# Side-chain replacements in a minibinder for a plant rhodanese domain

The target is the rhodanese domain of thiosulfate/3-mercaptopyruvate sulfurtransferase 2 from Arabidopsis thaliana.

Target sequence: EDKTYQHIDARSKARFDGIAPEPWKGLPSGHIPGSKCVPFPLMFDSSQTLLPAEELKKQFEQEDISLDSPIAASCGTGVTACILALGLYRLGKTNVAIYDGSWTEWATAPNLPIV

Starting binder sequence: QPRFITMSRESFLDTAIERAKRKIEKFRGLGEKEYAKEAIKGYRLYKNFKDRYGEKNFPHNYSVDSKIFKEYQ

A model of the two together, with the target as the first chain:
């Protein structure tokens, strides 16, 4: 098991905090313990263009994410997490791990903690 | 057990598109319409990016389809 990843979550803050429900009826709300919330719309400016590198860097640094260390991203289904990977690739990362099952898998597993 | 897929910078778009297609099929099969819609939006975003910028990723002036982006907000 690889536990060296910094885990970021591309879902909205409200879903991450458990304030808004997941679209899947009955799926628990919350997030993976230790993960940081970087909602994927933060990768774009008001014109829906990917932010310049300096601004992207600020988004990750605000959550104390080090670009020099391994990063894993998740979201609800593992699809929008790739938007965070796109932002990280613009910053020069060469690899980003994606938690394929993301929240829908984590929250339905019988023995996994949620916060 | 959680499964992680490492995406390389060089193959990112092809991998993201393929995974989005699989997720569309998965969540449609489960009757989870809203998650299938999320996967469709991701597919469109990555496909649009690939079509605009080809197999090479990361033009500095990347722009997403504004309709797709607005639907995500």
């Amino acid at each position: 098991e690889d536990k060296t990843y910094q885990h970021i979550d591309a879902r909205s803050k409200a879903r991450f905090d458990g304030i808004a429900p997941e679209p899947w009826k009955g799926l628990p709300s919350g997030h993976i313990p230790g993960s940081k919330c970087v909602p994927f719309p933060l990768m774009f400016d008001s014109s829906q263009t990917l932010l310049p590198a300096e601004e992207l860097k600020k988004q990750f640094e605000q959550e104390d994410i080090s670009l020099d260390s391994p990063i894993a991203a998740s979201c609800g289904t593992g699809v929008t997490a790739c938007i965070l990977a796109l932002g990280l690739y613009r910053l020069g990362k060469t690899n980003v791990a994606i938690y394929d099952g993301s929240w829908t898998e984590w929250a339905t597993a019988p023995n996994l903690p949620i916060v | 057990q959680p499964r992680f897929i490492t995406m390389s910078r060089e193959s990112f778009l092809d991998t993201a598109i393929e995974r989005a297609k699989r997720k569309i099929e998965k969540f449609r099969g489960l009757g989870e319409k809203e998650y299938a819609k999320e996967a469709i939006k991701g597919y469109r975003l990555y496909k649009n990016f690939k079509d605009r910028y080809g197999e090479k990723n990361f033009p500095h002036n990347y722009s997403v389809d504004s309709k797709i982006f607005k639907e995500y907000q």

Every structure and every effect on binding described here is a computer prediction, not a measurement.

## 1. Binder positions 12 and 58

The first candidate has F to A at position 12, in the first helix, and F to N at position 58, in a loop. Both rings rest on target L86 and Y89, and F12 also reaches target C82. The pair is predicted to be tolerated, and the starting design remains the template, the design on which further candidates are built.

A12 still touches target Y89, while N58 only grazes target T49. The contacts do not explain why losing so much aromatic packing costs so little.

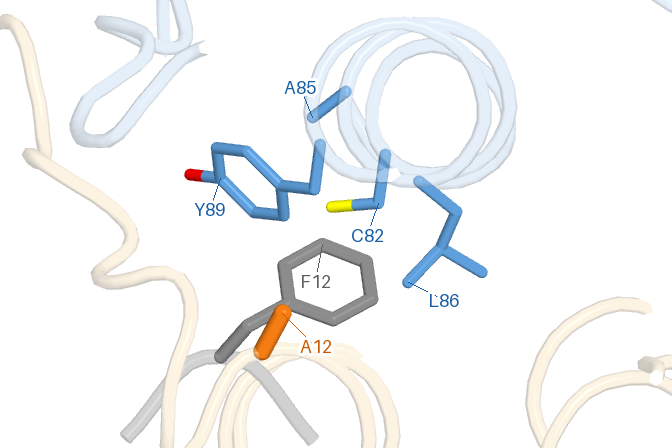
F to A at position 12, with the old side chain gray, the new one orange, and target C82, A85, L86 and Y89 blue. These views use one predicted model apiece and draw its polar contacts as dashes; the discussion ignores those that don't recur across predictions.

## 2. Binder positions 7, 30 and 64

This candidate combines M to D at position 7, L to R at position 30 and V to R at position 64. M7 lies against target C82 and I98, V64 against target F44, and both form backbone hydrogen bonds across the interface. L30 has no steady partner. Predicted affinity decreases sharply, and the template stays.

The model can no longer place the binder with confidence. Putting charges at the hydrophobic contacts is a plausible cause, though no single replacement can be blamed.

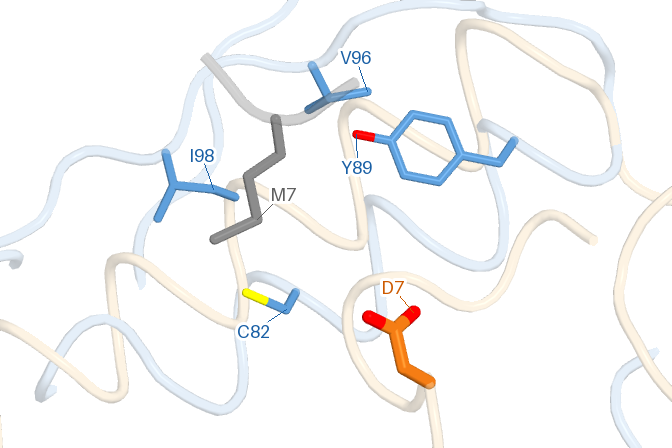
M to D at position 7, overlaid on the template's pose, with target C82, Y89, V96 and I98.

## 3. Binder position 41

The replacement is K to F at position 41, in the second helix, where the lysine makes no lasting contact with the target. The predicted effect is positive, and this candidate becomes the template.

F41 settles against target F40 and T80, and elsewhere binder A20 meets target V79. The ring probably helps by covering nonpolar surface that a flexible, charged lysine leaves unused.

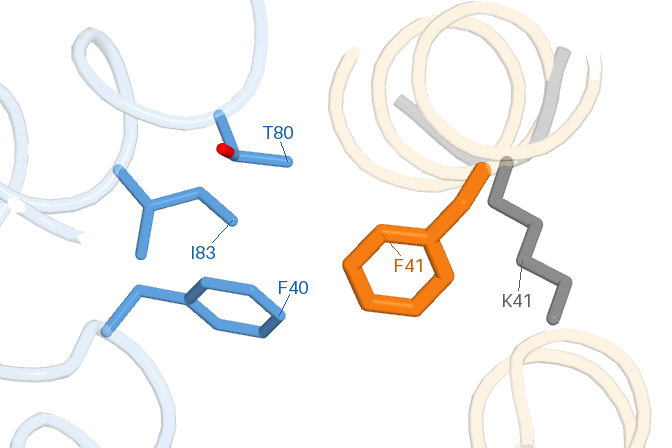
K to F at position 41, with target F40, T80 and I83.

## 4. Binder positions 39 and 64

Here A to Y at position 39 comes with V to Q at position 64. A39 only brushes target V79, whereas V64 touches target F44 and pairs its backbone with target Q48. The combination is expected to hurt and is dropped.

Y39 contacts target V79 and hydrogen bonds to the backbone of target T77, but Q64 loses its hold on the target. Either crowding at 39 or the loosened loop at 64 could be responsible.

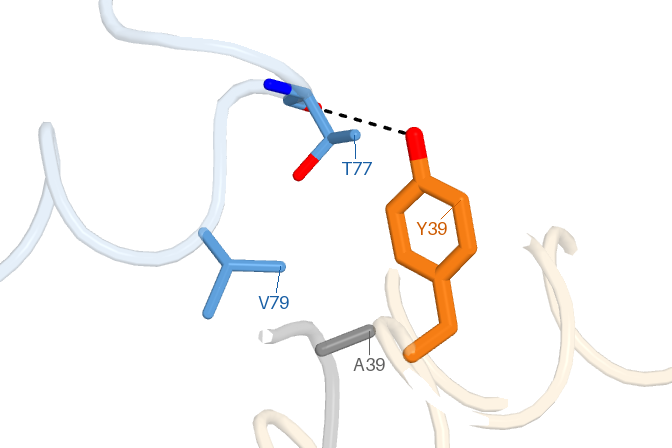
A to Y at position 39, with target T77 and V79.

## 5. Binder position 49

Next is F to I at position 49, where the second helix leans on target L86. Predicted affinity is about the same, so the template is unchanged.

The shorter I49 hardly reaches target L86, which suggests that the ring's contact there contributes little.

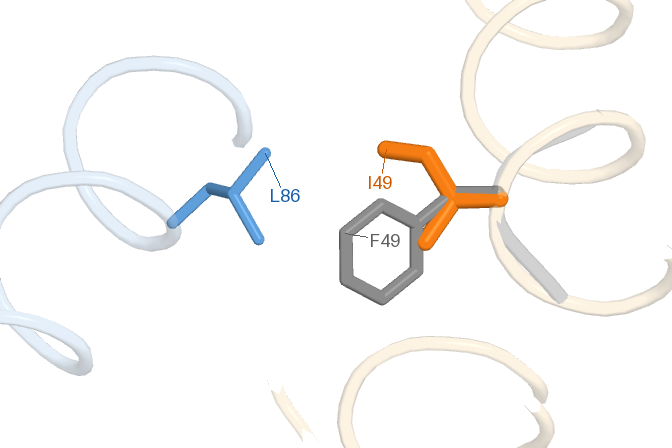
F to I at position 49, beside target L86.

## 6. Binder positions 23 and 32

This candidate has K to R at position 23 and E to R at position 32. K23 forms a salt bridge with target D100 and hydrogen bonds to the target backbone at T77 and D100. E32 rests on target W24. The predicted effect is neutral, and neither replacement is kept.

Both arginines preserve these contacts. Position 23 seems to accept either long, positive hydrogen-bond donor, and the contact at 32 may depend little on charge.

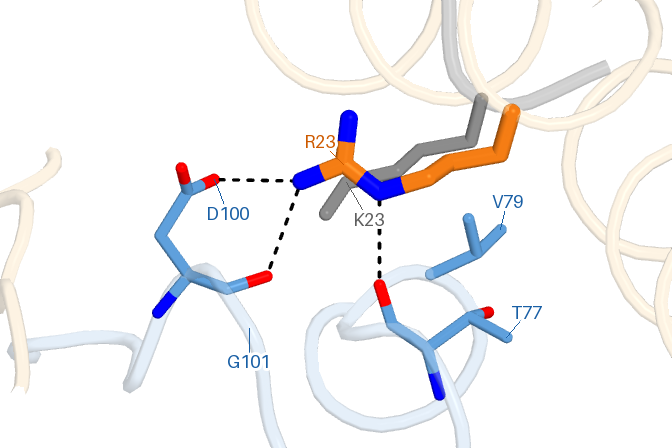
K to R at position 23, with target T77, V79, D100 and G101.

## 7. Binder positions 19 and 49

R to I at position 19 is paired with F to I at position 49. R19, in the first helix, makes a salt bridge to target D100 and a hydrogen bond to the backbone of target G78, while F49 touches target L86. Predicted affinity increases, and both replacements enter the template.

I19 packs against target V79, and binder R22 takes over the salt bridge. Since the replacement at 49 is neutral alone, position 19 probably supplies the gain, adding a hydrophobic contact while a neighbor serves the charge.

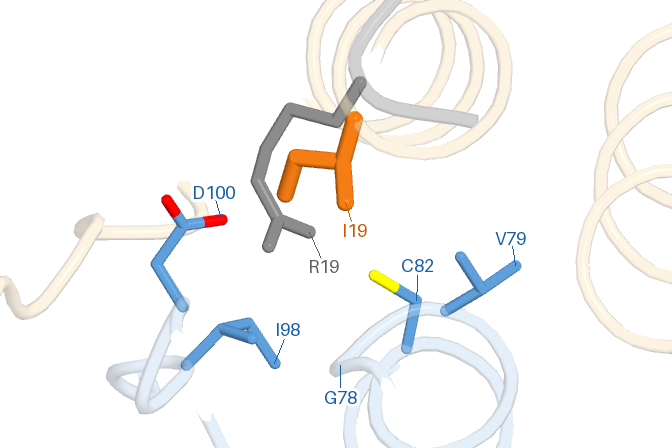
R to I at position 19, with target G78, V79, C82, I98 and D100.

## 8. Binder position 7

M to R at position 7 changes a residue nestled among target C82, V96 and I98. By the model, this candidate is less likely to bind, so M7 stays.

R7 only skims target A85, T94 and V96, and the backbone hydrogen bond to V96 is gone. As with the earlier aspartate, a charged group probably fits poorly in this nonpolar patch.

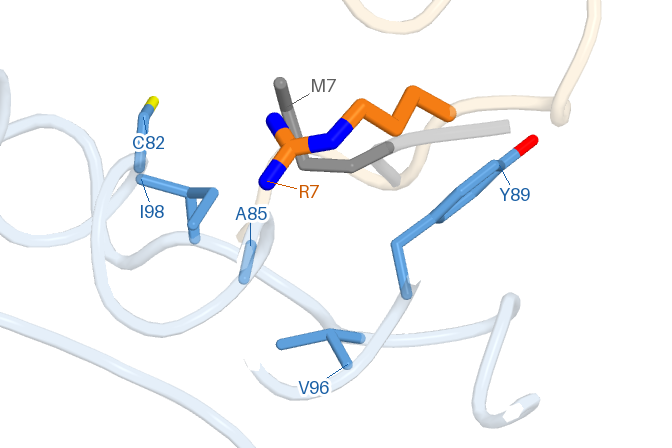
M to R at position 7, with target C82, A85, Y89, V96 and I98.

## 9. Binder positions 20 and 60

The replacements are A to Q at position 20 and H to D at position 60. A20 sits against target V79, and H60 lies along target R90, hydrogen bonding to it through the binder's backbone. Together they are predicted to be damaging and are set aside.

Q20 still touches target V79, but binder I19 no longer does. D60 keeps the hydrogen bond and loses the packing, with no salt bridge in return. Extra bulk at 20 may be the trouble, although the effects are not separated.

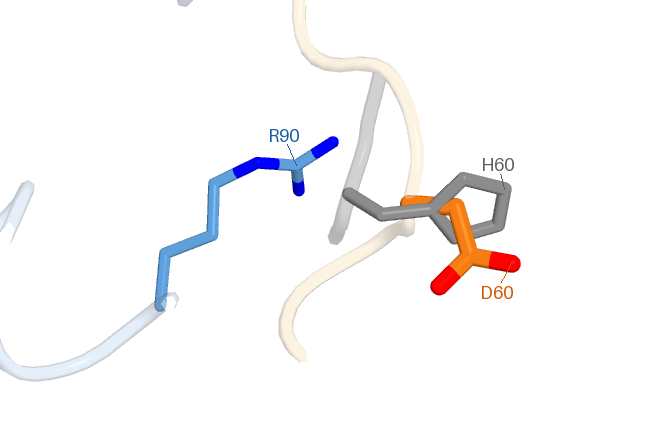
H to D at position 60, beside target R90.

## 10. Binder position 46

Y to F at position 46 removes a hydroxyl from the second helix. The tyrosine packs against target C82 and I83 and hydrogen bonds to the target backbone at V79 and I83. Predicted affinity holds roughly steady, and the template keeps Y46.

F46 gives up the hydrogen bonds, retains the packing and also reaches target L86. The ring appears to matter more than its hydroxyl.

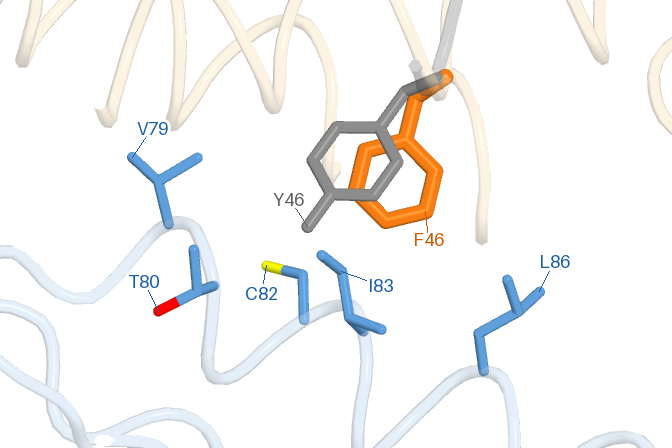
Y to F at position 46, with target V79, T80, C82, I83 and L86.

## 11. Binder position 58

This candidate has F to L at position 58, the loop residue lying on target L86 and Y89. It is expected neither to help nor to hurt, and is not carried forward.

L58 touches the same partners. In line with the first candidate, an aromatic ring seems optional here.

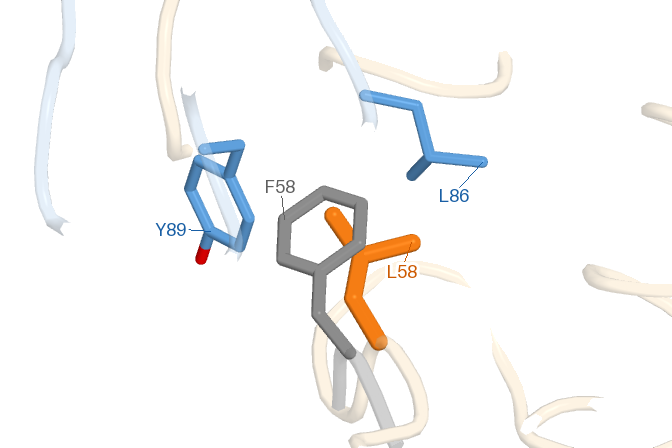
F to L at position 58, with target L86 and Y89.

## 12. Binder position 4

F to M at position 4 alters the binder's short strand, where the ring contacts target A72, A97 and Y99. The replacement is predicted to be tolerated, leaving the template as it is.

M4 holds on to target A97 and Y99 but loses A72. A flexible hydrophobic chain can apparently do most of the ring's work.

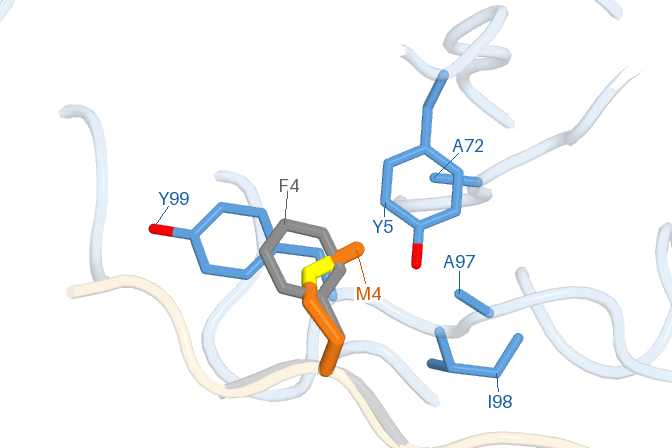
F to M at position 4, with target Y5, A72, A97, I98 and Y99.

## 13. Binder positions 35, 39 and 41

The second helix receives Y to S at position 35, A to W at position 39 and F to A at position 41. Y35 spreads over target P23, W24, T77 and T104 and hydrogen bonds to target E22. A39 is just within reach of target V79, and F41 meets target F40. The predicted effect is strongly negative, and nothing is kept.

S35 has only a hydrogen bond to target W24, A41 has no steady contact, and W39 presses against target T77, G78 and V79. Lost aromatic packing and added bulk at 39 may both contribute.

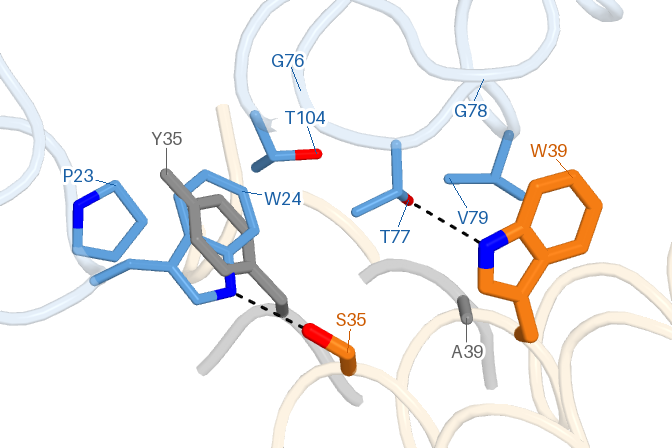
Y to S at position 35 and A to W at position 39, with target P23, W24, T77, G78, V79 and T104.

## 14. Binder position 39

A to E at position 39 comes alone, replacing the alanine that lightly touches target V79. Predicted affinity decreases, so the alanine remains.

E39 contacts target T77 and V79 and hydrogen bonds to T77, but binder E32, E34 and Y35 lose contacts with the target loop from E22 to W24. Every candidate with a larger residue at 39 fares worse, suggesting that bulk here shifts the start of the helix.

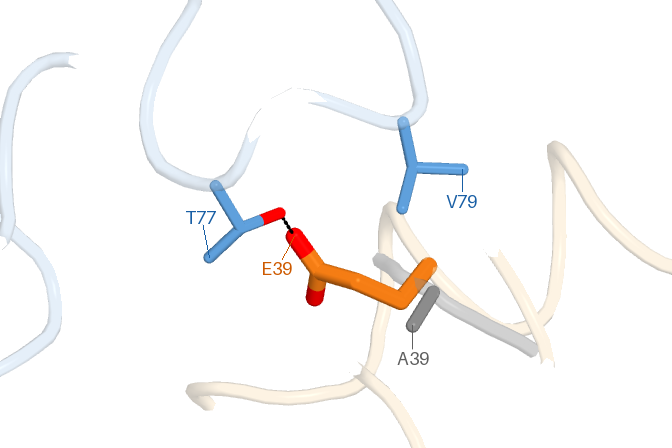
A to E at position 39, with target T77 and V79.

## 15. Binder positions 6, 30 and 62

This candidate carries T to P at position 6, L to M at position 30 and Y to V at position 62. T6 touches target N95, L30 has no stable contact, and Y62 pairs its backbone with target L50. The set is predicted to be advantageous and becomes the template.

M30 now reaches target W24, V62 keeps the backbone pairing, and P6 sits loosely by target V96 and A97. Methionine packing on the tryptophan could help, as could proline stiffening the strand, but no replacement is tested alone.

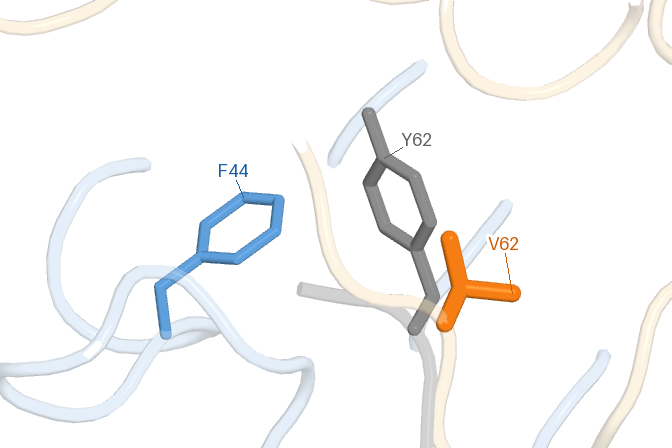
Y to V at position 62, with target F44.

## 16. Binder position 4

The replacement is F to Y at position 4, whose ring now lies against target Y5, A72 and Y99. By the model, the candidate is more likely to bind, and Y4 joins the template.

The tyrosine keeps those partners and adds both packing and a hydrogen bond with target H7. Its hydroxyl probably helps by finding a polar partner at the rim of the patch without disturbing the ring.

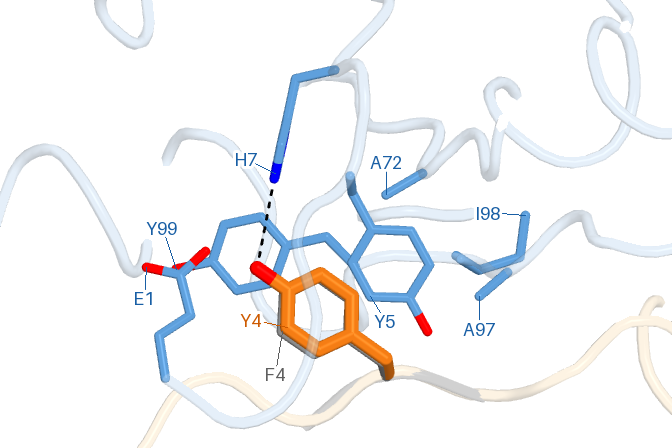
F to Y at position 4, with target Y5, H7, A72 and Y99 among the surrounding residues.

## 17. Binder position 42

G to W at position 42 changes a glycine in the second helix that scarcely contacts target V79. This is expected to hurt, and G42 is retained.

W42 touches target F40, V79, T80 and I83 and hydrogen bonds to T80. However, binder F41 loses target F40 and T80, and binder E38 no longer packs against T80. The tryptophan seems to win its contacts by displacing useful neighbors.

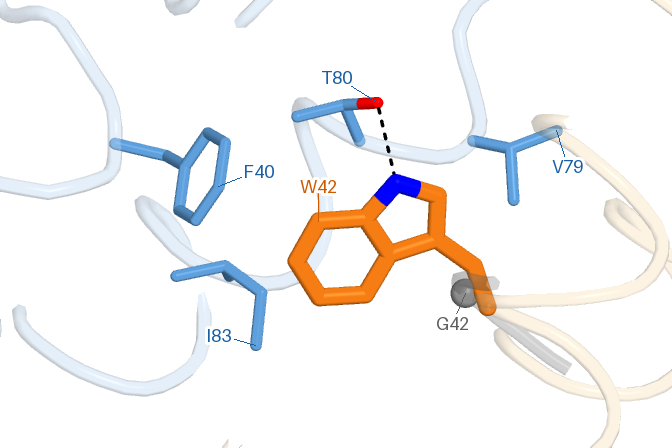
G to W at position 42, with target F40, V79, T80 and I83.

## 18. Binder position 62

V to I at position 62 lengthens a loop residue that packs against target L50 and pairs with its backbone. Predicted affinity is essentially unchanged, and V62 stays.

I62 makes the same contacts. The backbone pairing survives with tyrosine, valine or isoleucine, and may matter more than the exact side chain.

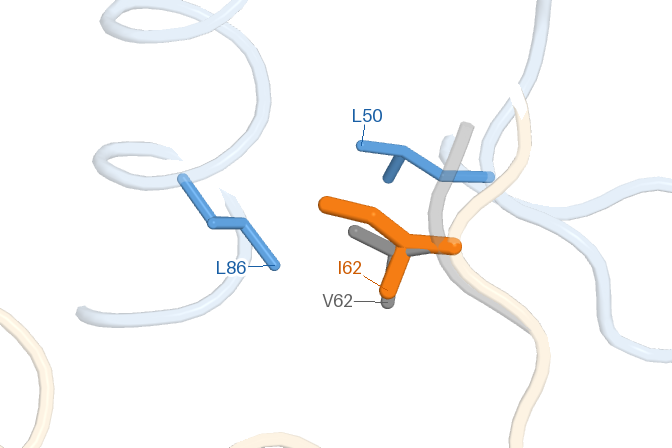
V to I at position 62, with target L50 and L86.

## 19. Binder position 20

A to M at position 20 replaces the methyl group with which the first helix meets target V79. Predicted affinity decreases greatly, and the template stands.

M20 still touches target V79, but binder K23 loses that contact, binder I19 leaves target I98, and binder R22 loses its salt bridge to target D100. Together with the glutamine candidate, this suggests that a long side chain here, polar or not, unseats the helix.

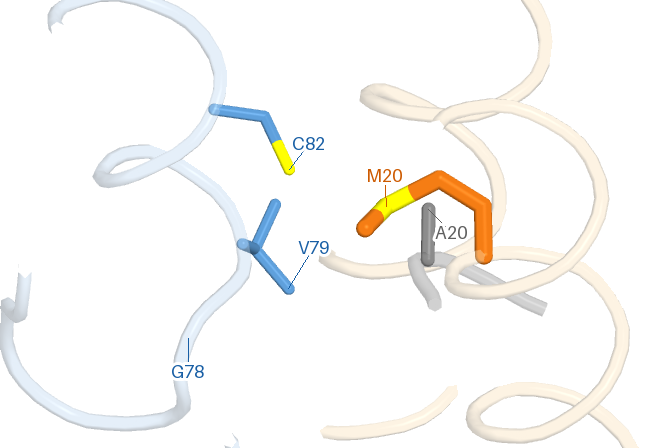
A to M at position 20, with target G78, V79 and C82.

## The resulting design and what the predictions favor

The best design is candidate 16, with a confidently modelled interface and much higher predicted affinity than the start. It differs from the starting binder by Y4, P6, I19, M30, F41, I49 and V62.

Final binder sequence: QPRYIPMSRESFLDTAIEIAKRKIEKFRGMGEKEYAKEAIFGYRLYKNIKDRYGEKNFPHNVSVDSKIFKEYQ

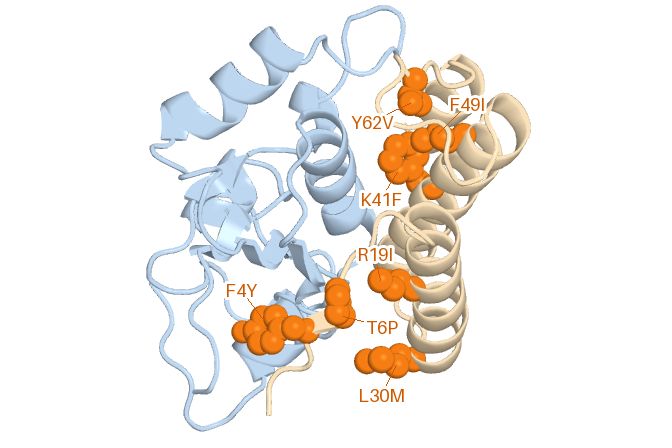
The whole final complex, with the target pale blue, the binder pale orange, and side chains that differ from the start as orange spheres.

The predictions favor a binder that pairs its backbone with target V96, I98 and D100 on one side and with target Q48 and L50 on the other, with hydrophobic packing between. The best-supported choices are methionine at 7 against target C82 and I98, isoleucine at 19 on target V79, phenylalanine at 41 on target F40, and tyrosine at 4, which reaches target H7.

Positive side chains at binder positions 22 and 23 complement target D100. Binder Y35 and M30 cover target W24, though their individual contributions are untested. Binder position 46 accepts tyrosine or phenylalanine, and positions 49, 58 and 62 allow some variety.

The predictions disfavor charge at binder position 7 and, less certainly, polar residues at 64. They also favor keeping binder A20, A39 and G42 small where the helices pass target V79, since larger side chains there tend to cost their neighbors contacts even while making their own.